Antibody substitutions against a Kitasatospora response regulator

The target was a Kitasatospora response regulator containing a CheY receiver, shown here as what may be a single domain: MPAERPLDQAGLTDRERQVLTHLALGLSNAEIARRLALAEATVKKHLTHAMRKTGQSDRLRAALYAVRHGLTG

The starting antibody Fv, numbered sequentially along each chain, was: VH: QVQLLQGGAGLLKPSETLSLTCAVYGGSLSDYIWSWIRQPPGKGLEWIGEIYPDGSIDYNPSLESRISISVDTSKNQVFLRVRFVTAADTAVYFCSGATVKSGNILGPNIWGQGTMVTVSS VL: DIVMTQSPLSLPVTPGEPASISCRSSQSLVDYEGDNLLVWYLQKPGQAPHLLIYLASNRYSGVPGRFSGSGSGTDFTLKISRVEVEDVGVYYCMQDLGPPITFGQGTKLEIK

Computed backbone of the complex, before any changes:
């Protein structure tokens, strides 16, 4: 499994952080898309890239990463 | 049917700034993730970066310090700028769009015709 | 960076015969939902690339049924069941798992 990257070293875009913040609230991609006024495919792409940048292999781990780094809204 | 029309060919001197335009016909900028991709003569494809409908941008880290991608919604156009060009930037430059209207991630499904850019040595 | 390696790099074929192109990635292309983020393109001479296959196996609209994609993880294959003269060009695989987005070196398909 890839090593977790610290938040300030992951190179996340502002939108990627925003998507992770909503993921930490337990929202689905469809719910995140509605909240951010984005297409669901766009949310999936942001999340896929954010997970690669942070070294998180699945949705649960990405949500926990967001919580640990204070990305809760 | 969405079509992309790129600007004319360019000849540049080293250190100049490359500026390319991609005009979008028959569609909305907000329906696509827009990418720039280049191809040196006789070689493969290199991704430069992409801009999302929400304005988010990802750049190729190898080029990030020298490039910018932007849009002009009033003109329905996508732009690429590459600063401080060298001969290594000689390539055909493509703009492309990946629809966000599908339920799936497709990769770029529409492409411009390409613009040949030559940087003198 | 995810390195994409294609083989063969040159593929001479006789019309009517099958063709097979391999693409291997340096890392798994499976995303968090189990999708393989692998795309196939054909660049015909003098043209921009055009989309053939997305998500490793889904044929894009308008692409002839003789094209099929398969594979998962790090190993992917594009097959043409019966090559036609119009299939000549360079085939590229591309990963869309994360930036930088990367392509294979290309496979030049030509009529022998």
């Amino acid at each position: 499994m890839p090593a977790e990257r610290p938040l300030d070293q992951a190179g996340l875009t502002d939108r990627e952080r925003q998507v992770l913040t909503h993921l930490a609230l337990g929202l689905s991609n469809a719910e995140i898309a509605r909240r951010l006024a984005l297409a669901e495919a766009t949310v999936k792409k942001h999340l896929t890239h954010a997970m690669r940048k942070t070294g998180q292999s699945d949705r649960l781990r990405a949500a926990l990463y967001a919580v640990r780094h204070g990305l809760t809204g | 049917q969405v079509q992309l029309l790129q600007g004319g060919a360019g000849l540049l001197k080293p250190s100049e700034t490359l500026s390319l335009t991609c005009a979008v016909y028959g569609g909305s900028l907000s329906d696509y993730i827009w990418s720039w991709i280049r191809q040196p003569p006789g070689k493969g494809l290199e991704w430069i970066g992409e801009i999302y409908p929400d304005g988010s941008i990802d750049y190729n880290p190898s080029l990030e310090s020298r490039i910018s991608i932007s849009v002009d919604t009033s003109k329905n156009q996508v732009f690429l700028r590459v600063r401080f060009v060298t001969a290594a930037d000689t390539a055909v430059y493509f703009c492309s769009g990946a629809t966000v209207k599908s339920g799936n991630i497709l990769g770029p499904n529409i492409w411009g015709q390409g613009t040949m850019v030559t940087v003198s040595s | 960076d995810i390195v994409m390696t294609q083989s063969p790099l040159s593929l001479p074929v006789t019309p009517g015969e099958p063709a097979s192109i391999s693409c291997r990635s340096s890392q798994s292309l499976v995303d968090y939902e189990g999708d393989n983020l692998l795309v196939w393109y054909l660049q015909k001479p003098g043209q921009a690339p055009h989309l053939l296959i997305y998500l490793a196996s889904n044929r894009y609209s308008g692409v002839p049924g003789r094209f099929s994609g398969s594979g998962s993880g790090t190993d992917f294959t594009l097959k043409i069941s019966r090559v036609e003269v119009e299939d000549v060009g360079v085939y590229y695989c591309m990963q869309d798992l994360g930036p930088p987005i990367t392509f294979g070196q290309g496979t030049k398909l030509e009529i022998k």

All structures and binding outcomes here were predicted by computer, not measured.

Candidate 1. VL Q27→E, in CDR-L1, yielded a binder predicted to grip more firmly than the starting design, our first reference. The glutamine had hydrogen-bonded to target R52, and glutamate made that a salt bridge. Adding charge at nearly the same size probably suited the arginine. This became the reference.

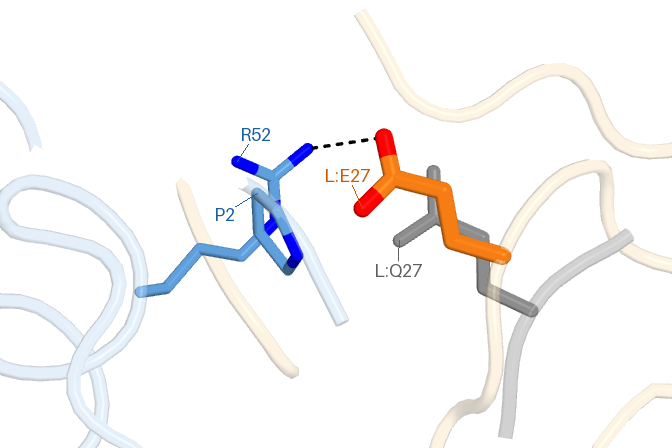
VL Q27→E with target P2 and R52, showing the old side chain in gray, the new in orange and the target in blue. Dashes in these pictures mark polar contacts in a single prediction; a bond that most other predictions lack is treated as absent in the text.

Candidate 2. The VH S56→D mutant, in CDR-H2, was expected to bind more avidly than the reference. Serine had only grazed target R15 and H46. Aspartate packed against both and against T13, to which it also hydrogen-bonded, suggesting that a larger polar group fitted here. It was carried forward.

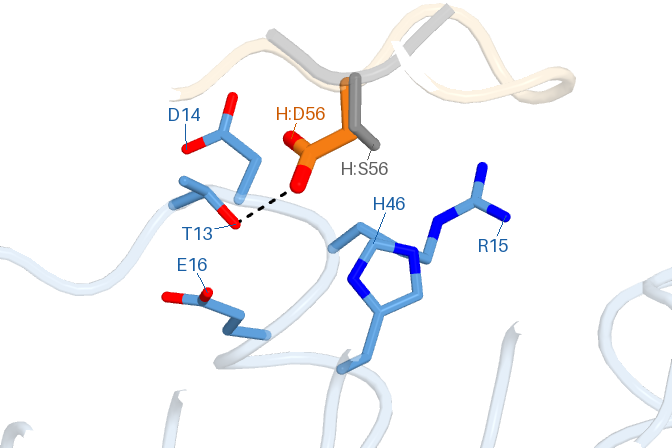
VH S56→D with target T13, R15 and H46.

Candidate 3. For VH I33→S, in CDR-H1, the predicted outcome against the reference was a loss. Isoleucine had rested on target K45, whereas serine made no lasting contact, and the VH E50 salt bridge to K45 disappeared. The lysine's long hydrocarbon stem probably benefited from a nonpolar neighbour. We kept isoleucine.

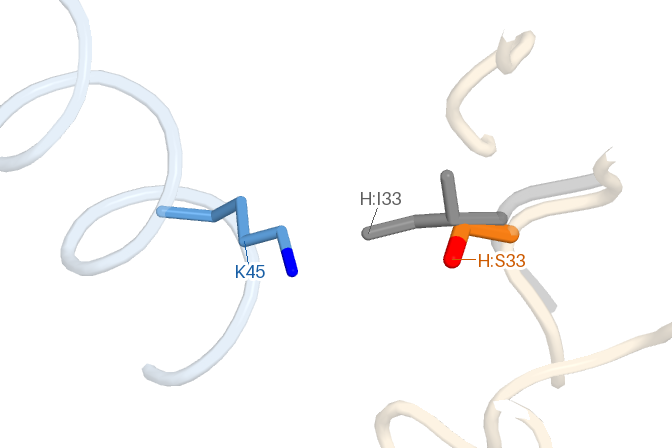
VH I33→S with target K45.

Candidate 4. VL Y32→M, in CDR-L1, came out worse than the reference in predicted binding. Tyrosine had packed against target L47, T48 and M51 while hydrogen-bonding to N29. Methionine lay against K44, L47 and M51 but had no hydroxyl for N29, so hydrophobic bulk alone seemed insufficient. Tyrosine stayed.

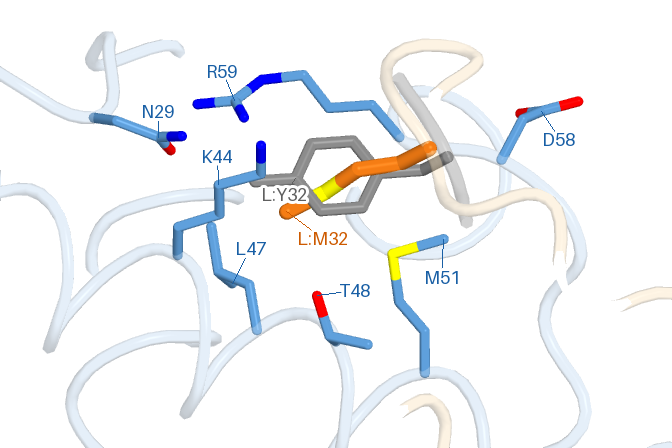
VL Y32→M with target N29, K44, L47, T48 and M51.

Candidate 5. VH E50→D, in CDR-H2, gave a binder modelled to hold about as firmly as the reference. The shorter acid scarcely reached target K45, giving up glutamate's salt bridge. Either that bridge mattered little, or new contacts compensated, such as VL D31 pairing with target K44. The reference stood.

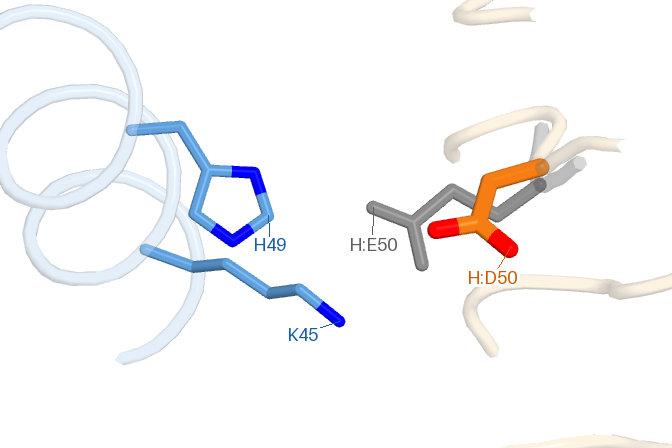
VH E50→D with target K45 and H49.

Candidate 6. The VL P99→W mutant, in CDR-L3, was predicted to bind less avidly than the reference. Proline had sat against target H49 and K53; tryptophan kept only K53, and VL D96 lost its backbone hydrogen bond with target H49. The large ring was probably too bulky, and it was dropped.

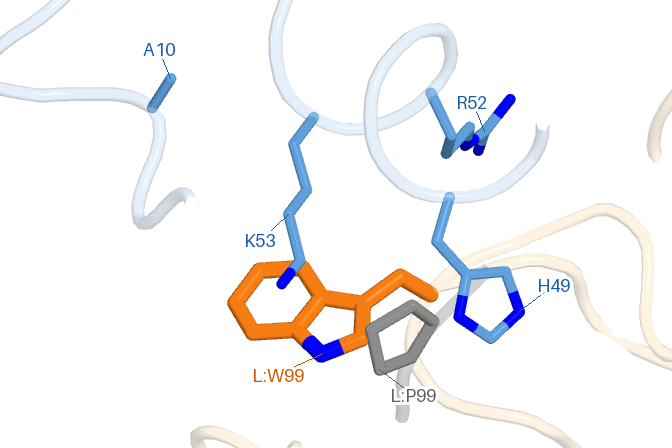
VL P99→W with target H49, R52 and K53.

Candidate 7. With VL D31→K, in CDR-L1, the computed outcome was a large loss against the reference. Aspartate had only brushed target T48 there, though it bridged to K44 in the starting design. Lysine reached target M51 and the S57 backbone, while VL Y32 lost its hydrogen bond to N29. A positive charge near target K44 may have unsettled the loop. Aspartate remained.

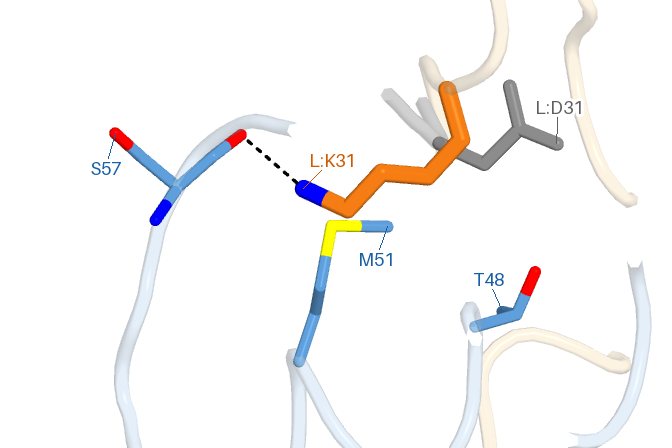
VL D31→K with target T48, M51 and S57.

Candidate 8. VH V100→I, in CDR-H3, bettered the reference in predicted binding. Valine had packed against target A39, yet isoleucine only skimmed A39, A41 and T42, so the local contacts did not explain the gain. Farther away, VL D31 regained its salt bridge with target K44. This became the reference.

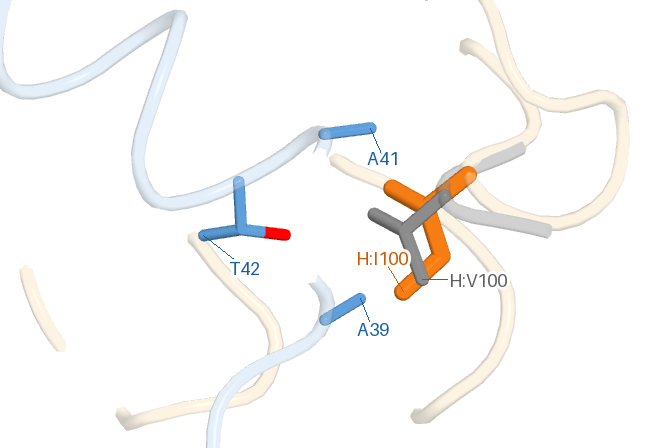
VH V100→I with target A39, A41 and T42.

Candidate 9. VH Y52→S, in CDR-H2, produced a binder expected to grip less firmly than the reference. The ring had covered target T42, K45 and H46, while serine made only glancing contact with K45 and H46. VL D96 also stopped hydrogen-bonding to target H49. This patch apparently needed a broad side chain, and we kept tyrosine.

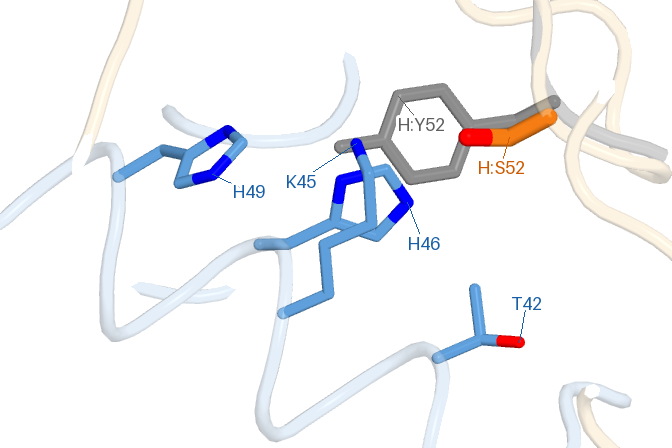
VH Y52→S with target T42, K45, H46 and H49.

Candidate 10. The mutant combining VH I33→D, VH D56→S and VL E27→Q was predicted to bind far less avidly than the reference. VH D33 traded packing on target K45 for a salt bridge. The other substitutions undid earlier gains, removing the hydrogen bond to target T13 and the salt bridge to R52. The new bridge evidently did not compensate, though we could not apportion the loss. None was kept.

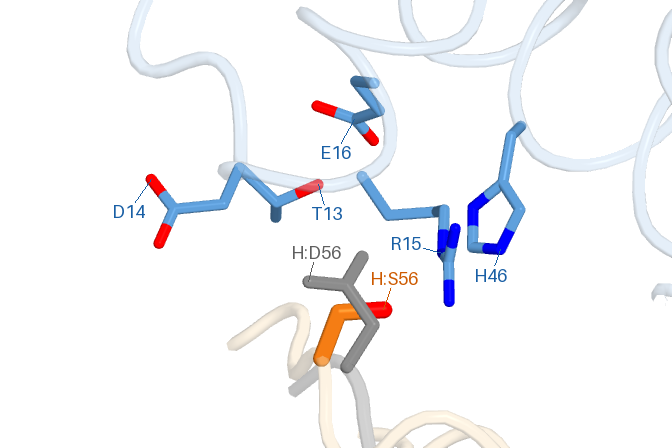
VH D56→S with target T13, R15 and H46.

Candidate 11. For VH D56→F, VH I57→N and VL D96→Y together, the predicted result against the reference was a loss. VH F56 packed against target D14 and R15 without hydrogen-bonding to T13, and VH 57 stayed marginal. In CDR-L3, VL Y96 still contacted target K45 but gave up that salt bridge and the hydrogen bonds to H49. Aromatics may have been poor replacements for these acids, but no substitution was isolated. The reference stood.

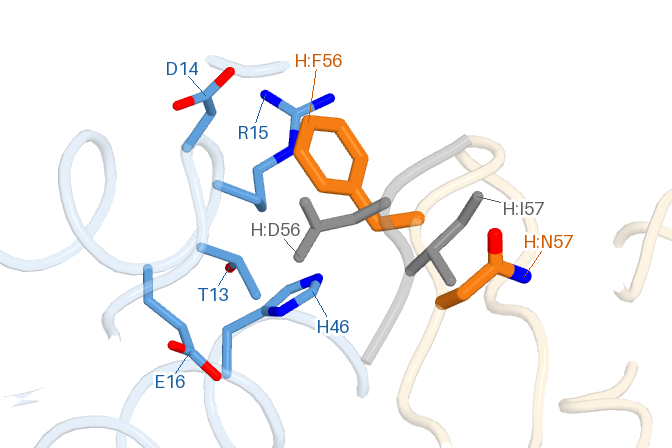
VH D56→F and VH I57→N with target T13, D14 and R15.

Candidate 12. VH I57→T, VH G107→V and VL P99→V together came out far better than the reference in predicted binding. Their own contacts hardly changed: VH 57 grazed target T13, VH 107 made no stable contact, and VL 99 lay against target H49 and K53. However, VH L106 now packed against target A41 and K45, while CDR-H2 shed some contacts. CDR-H3 may have settled differently, but no single substitution could be credited. All were carried forward.

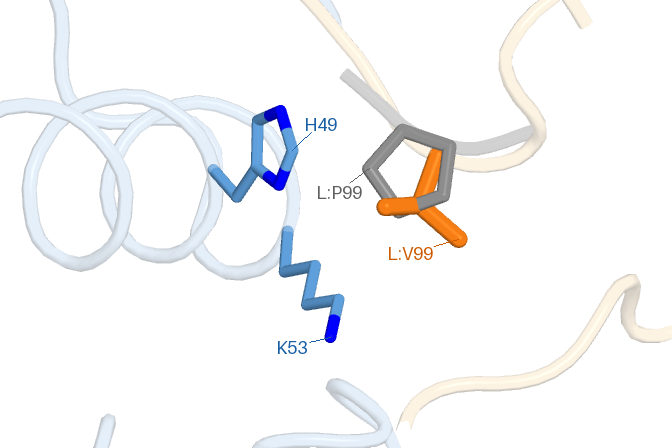
VL P99→V with target H49 and K53.

Candidate 13. VL G98→L, in CDR-L3, yielded a binder predicted to grip far less firmly than the reference. Glycine had lightly touched target H49 and R52. Leucine packed against R52, but VL I2 lost its contact there and VH E50 its bridge to target K45. The loop may have needed glycine's smallness or flexibility, and glycine stayed.

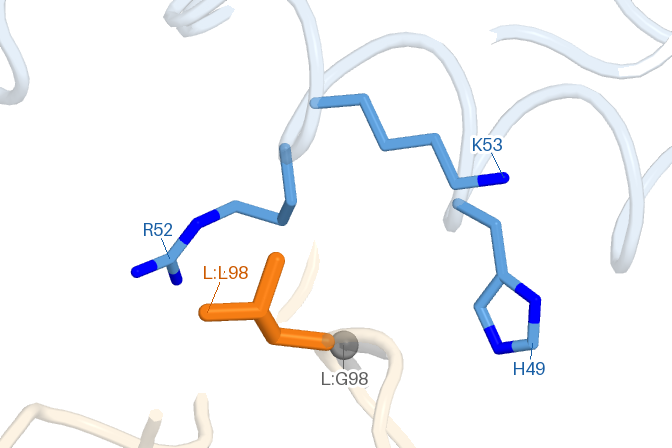
VL G98→L with target H49, R52 and K53.

Candidate 14. The VH D54→H mutant, in CDR-H2, was expected to bind less avidly than the reference. Histidine exchanged a salt bridge with target R15 for a hydrogen bond to the A37 backbone. VH D56 took over the bridge but lost its hydrogen bonds to target T13 and R15. The neighbouring acids seemed to work best together, so both remained.

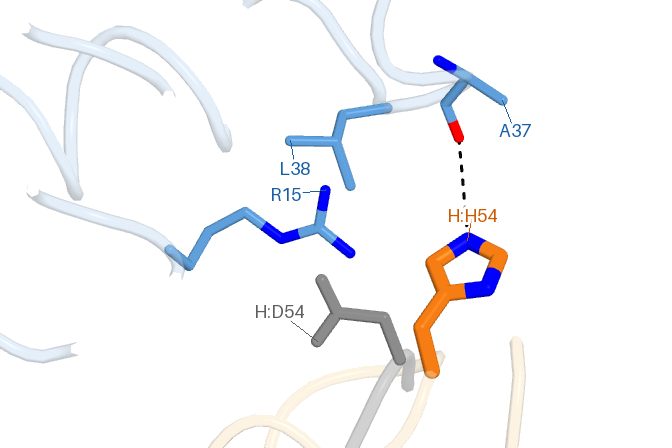
VH D54→H with target R15, A37 and L38.

Candidate 15. For VH L106→I, VL E27→Q and VL V99→P, the computed outcome against the reference was a loss. VH I106 kept target A41 but not K45, VL Q27 reduced the R52 salt bridge to a hydrogen bond, and VL P99 touched the same residues as valine. Candidate 1 suggested that losing the acid contributed, but the other shares were unknown. We discarded the set.

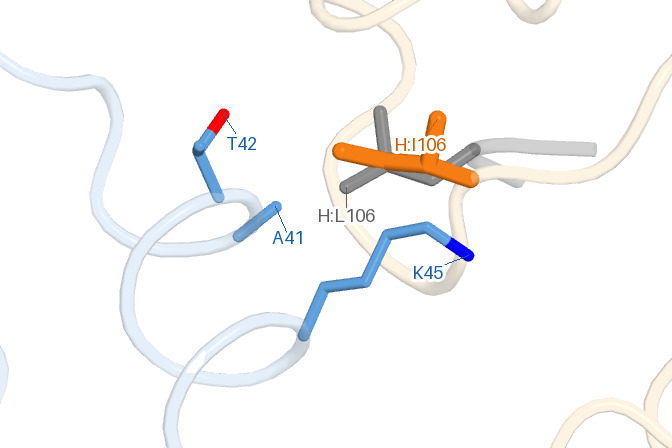
VH L106→I with target A41, T42 and K45.

Candidate 16. VH D58→E, in CDR-H2, fell short of the reference in predicted binding. Both acids bridged to target K53 and sat near the like-charged E16, but glutamate no longer packed against T13. The extra methylene probably worsened the fit, and aspartate stayed.

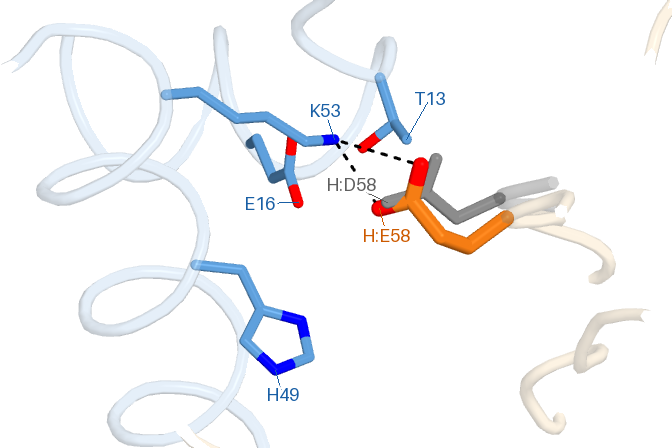
VH D58→E with target T13, E16 and K53.

Candidate 17. VH I105→T, in CDR-H3, gave a binder modelled to hold less firmly than the reference. Isoleucine had made no persistent target contact there, and threonine just brushed target A41. The contacts did not account for the loss, although isoleucine may have supported the loop. It was retained.

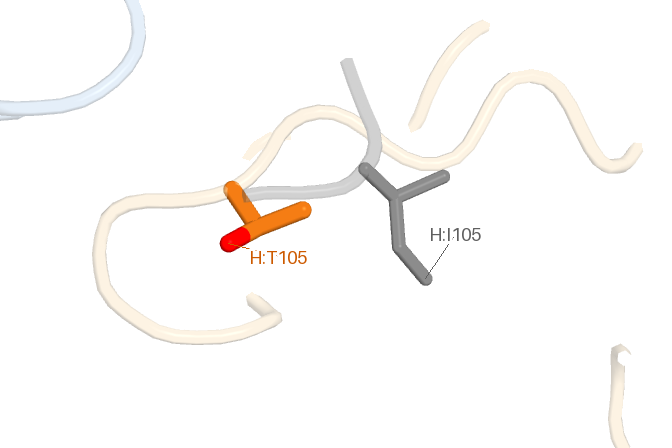
VH I105→T, with the old binder laid onto the new pose and no target residue close enough to draw.

Candidate 18. The VL I101→H mutant, in CDR-L3, was predicted to bind far less avidly than the reference. Isoleucine had scarcely touched target H49; histidine packed against it and hydrogen-bonded to it. Meanwhile VL D96 lost its hydrogen bonds to H49, and VH E50 its bridge to target K45. The new contact apparently displaced a better arrangement, so we dropped it.

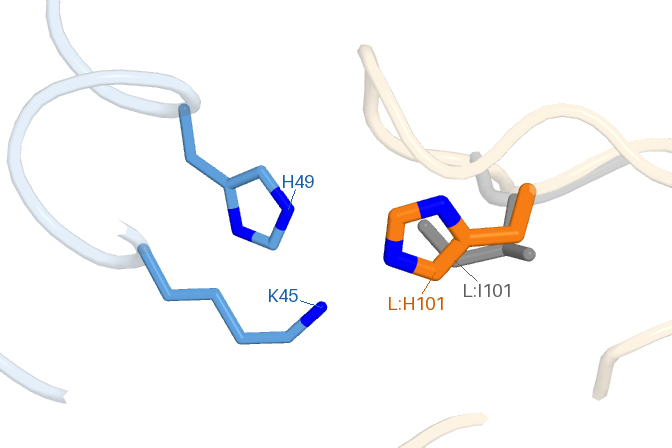
VL I101→H with target K45 and H49.

Candidate 12 was the best overall, predicted to bind far better than the start, with a confidently modelled interface. It carried VH S56→D, I57→T, V100→I and G107→V, plus VL Q27→E and P99→V.

Its sequence was: VH: QVQLLQGGAGLLKPSETLSLTCAVYGGSLSDYIWSWIRQPPGKGLEWIGEIYPDGDTDYNPSLESRISISVDTSKNQVFLRVRFVTAADTAVYFCSGATIKSGNILVPNIWGQGTMVTVSS VL: DIVMTQSPLSLPVTPGEPASISCRSSESLVDYEGDNLLVWYLQKPGQAPHLLIYLASNRYSGVPGRFSGSGSGTDFTLKISRVEVEDVGVYYCMQDLGVPITFGQGTKLEIK

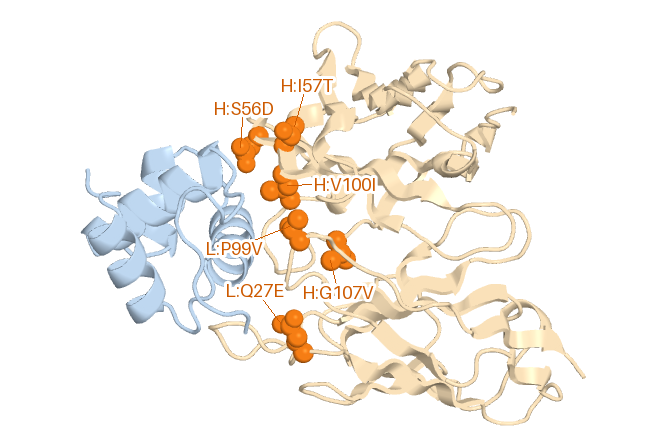
The final complex, with the target pale blue, the binder pale orange and side chains differing from the start as orange spheres.

What did this target want? The predictions favored acids facing its basic residues: VL E27 at R52, VL D31, E33 and D35 at K44, VL D96 at K45, VH D54 at R15 and VH D58 at K53. VH D56 added hydrogen bonds around target T13 and R15. VH 50 tolerated either acid, whereas VH 58 preferred the shorter.

They also favored nonpolar and aromatic cover along the target's helix: VH I33, Y52 and L106 around K45, and VL Y32 on L47 and M51, with its hydroxyl available for N29. Isoleucine was preferred at VH 100 and 105, for less clear reasons.

The predictions argued against a positive charge at VL 31, shrinking VH 33 or 52 to serine, and crowding CDR-L3, which fared best with glycine at 98, a compact residue at 99 and isoleucine at 101. A new contact was often a poor trade when established ones were lost with it.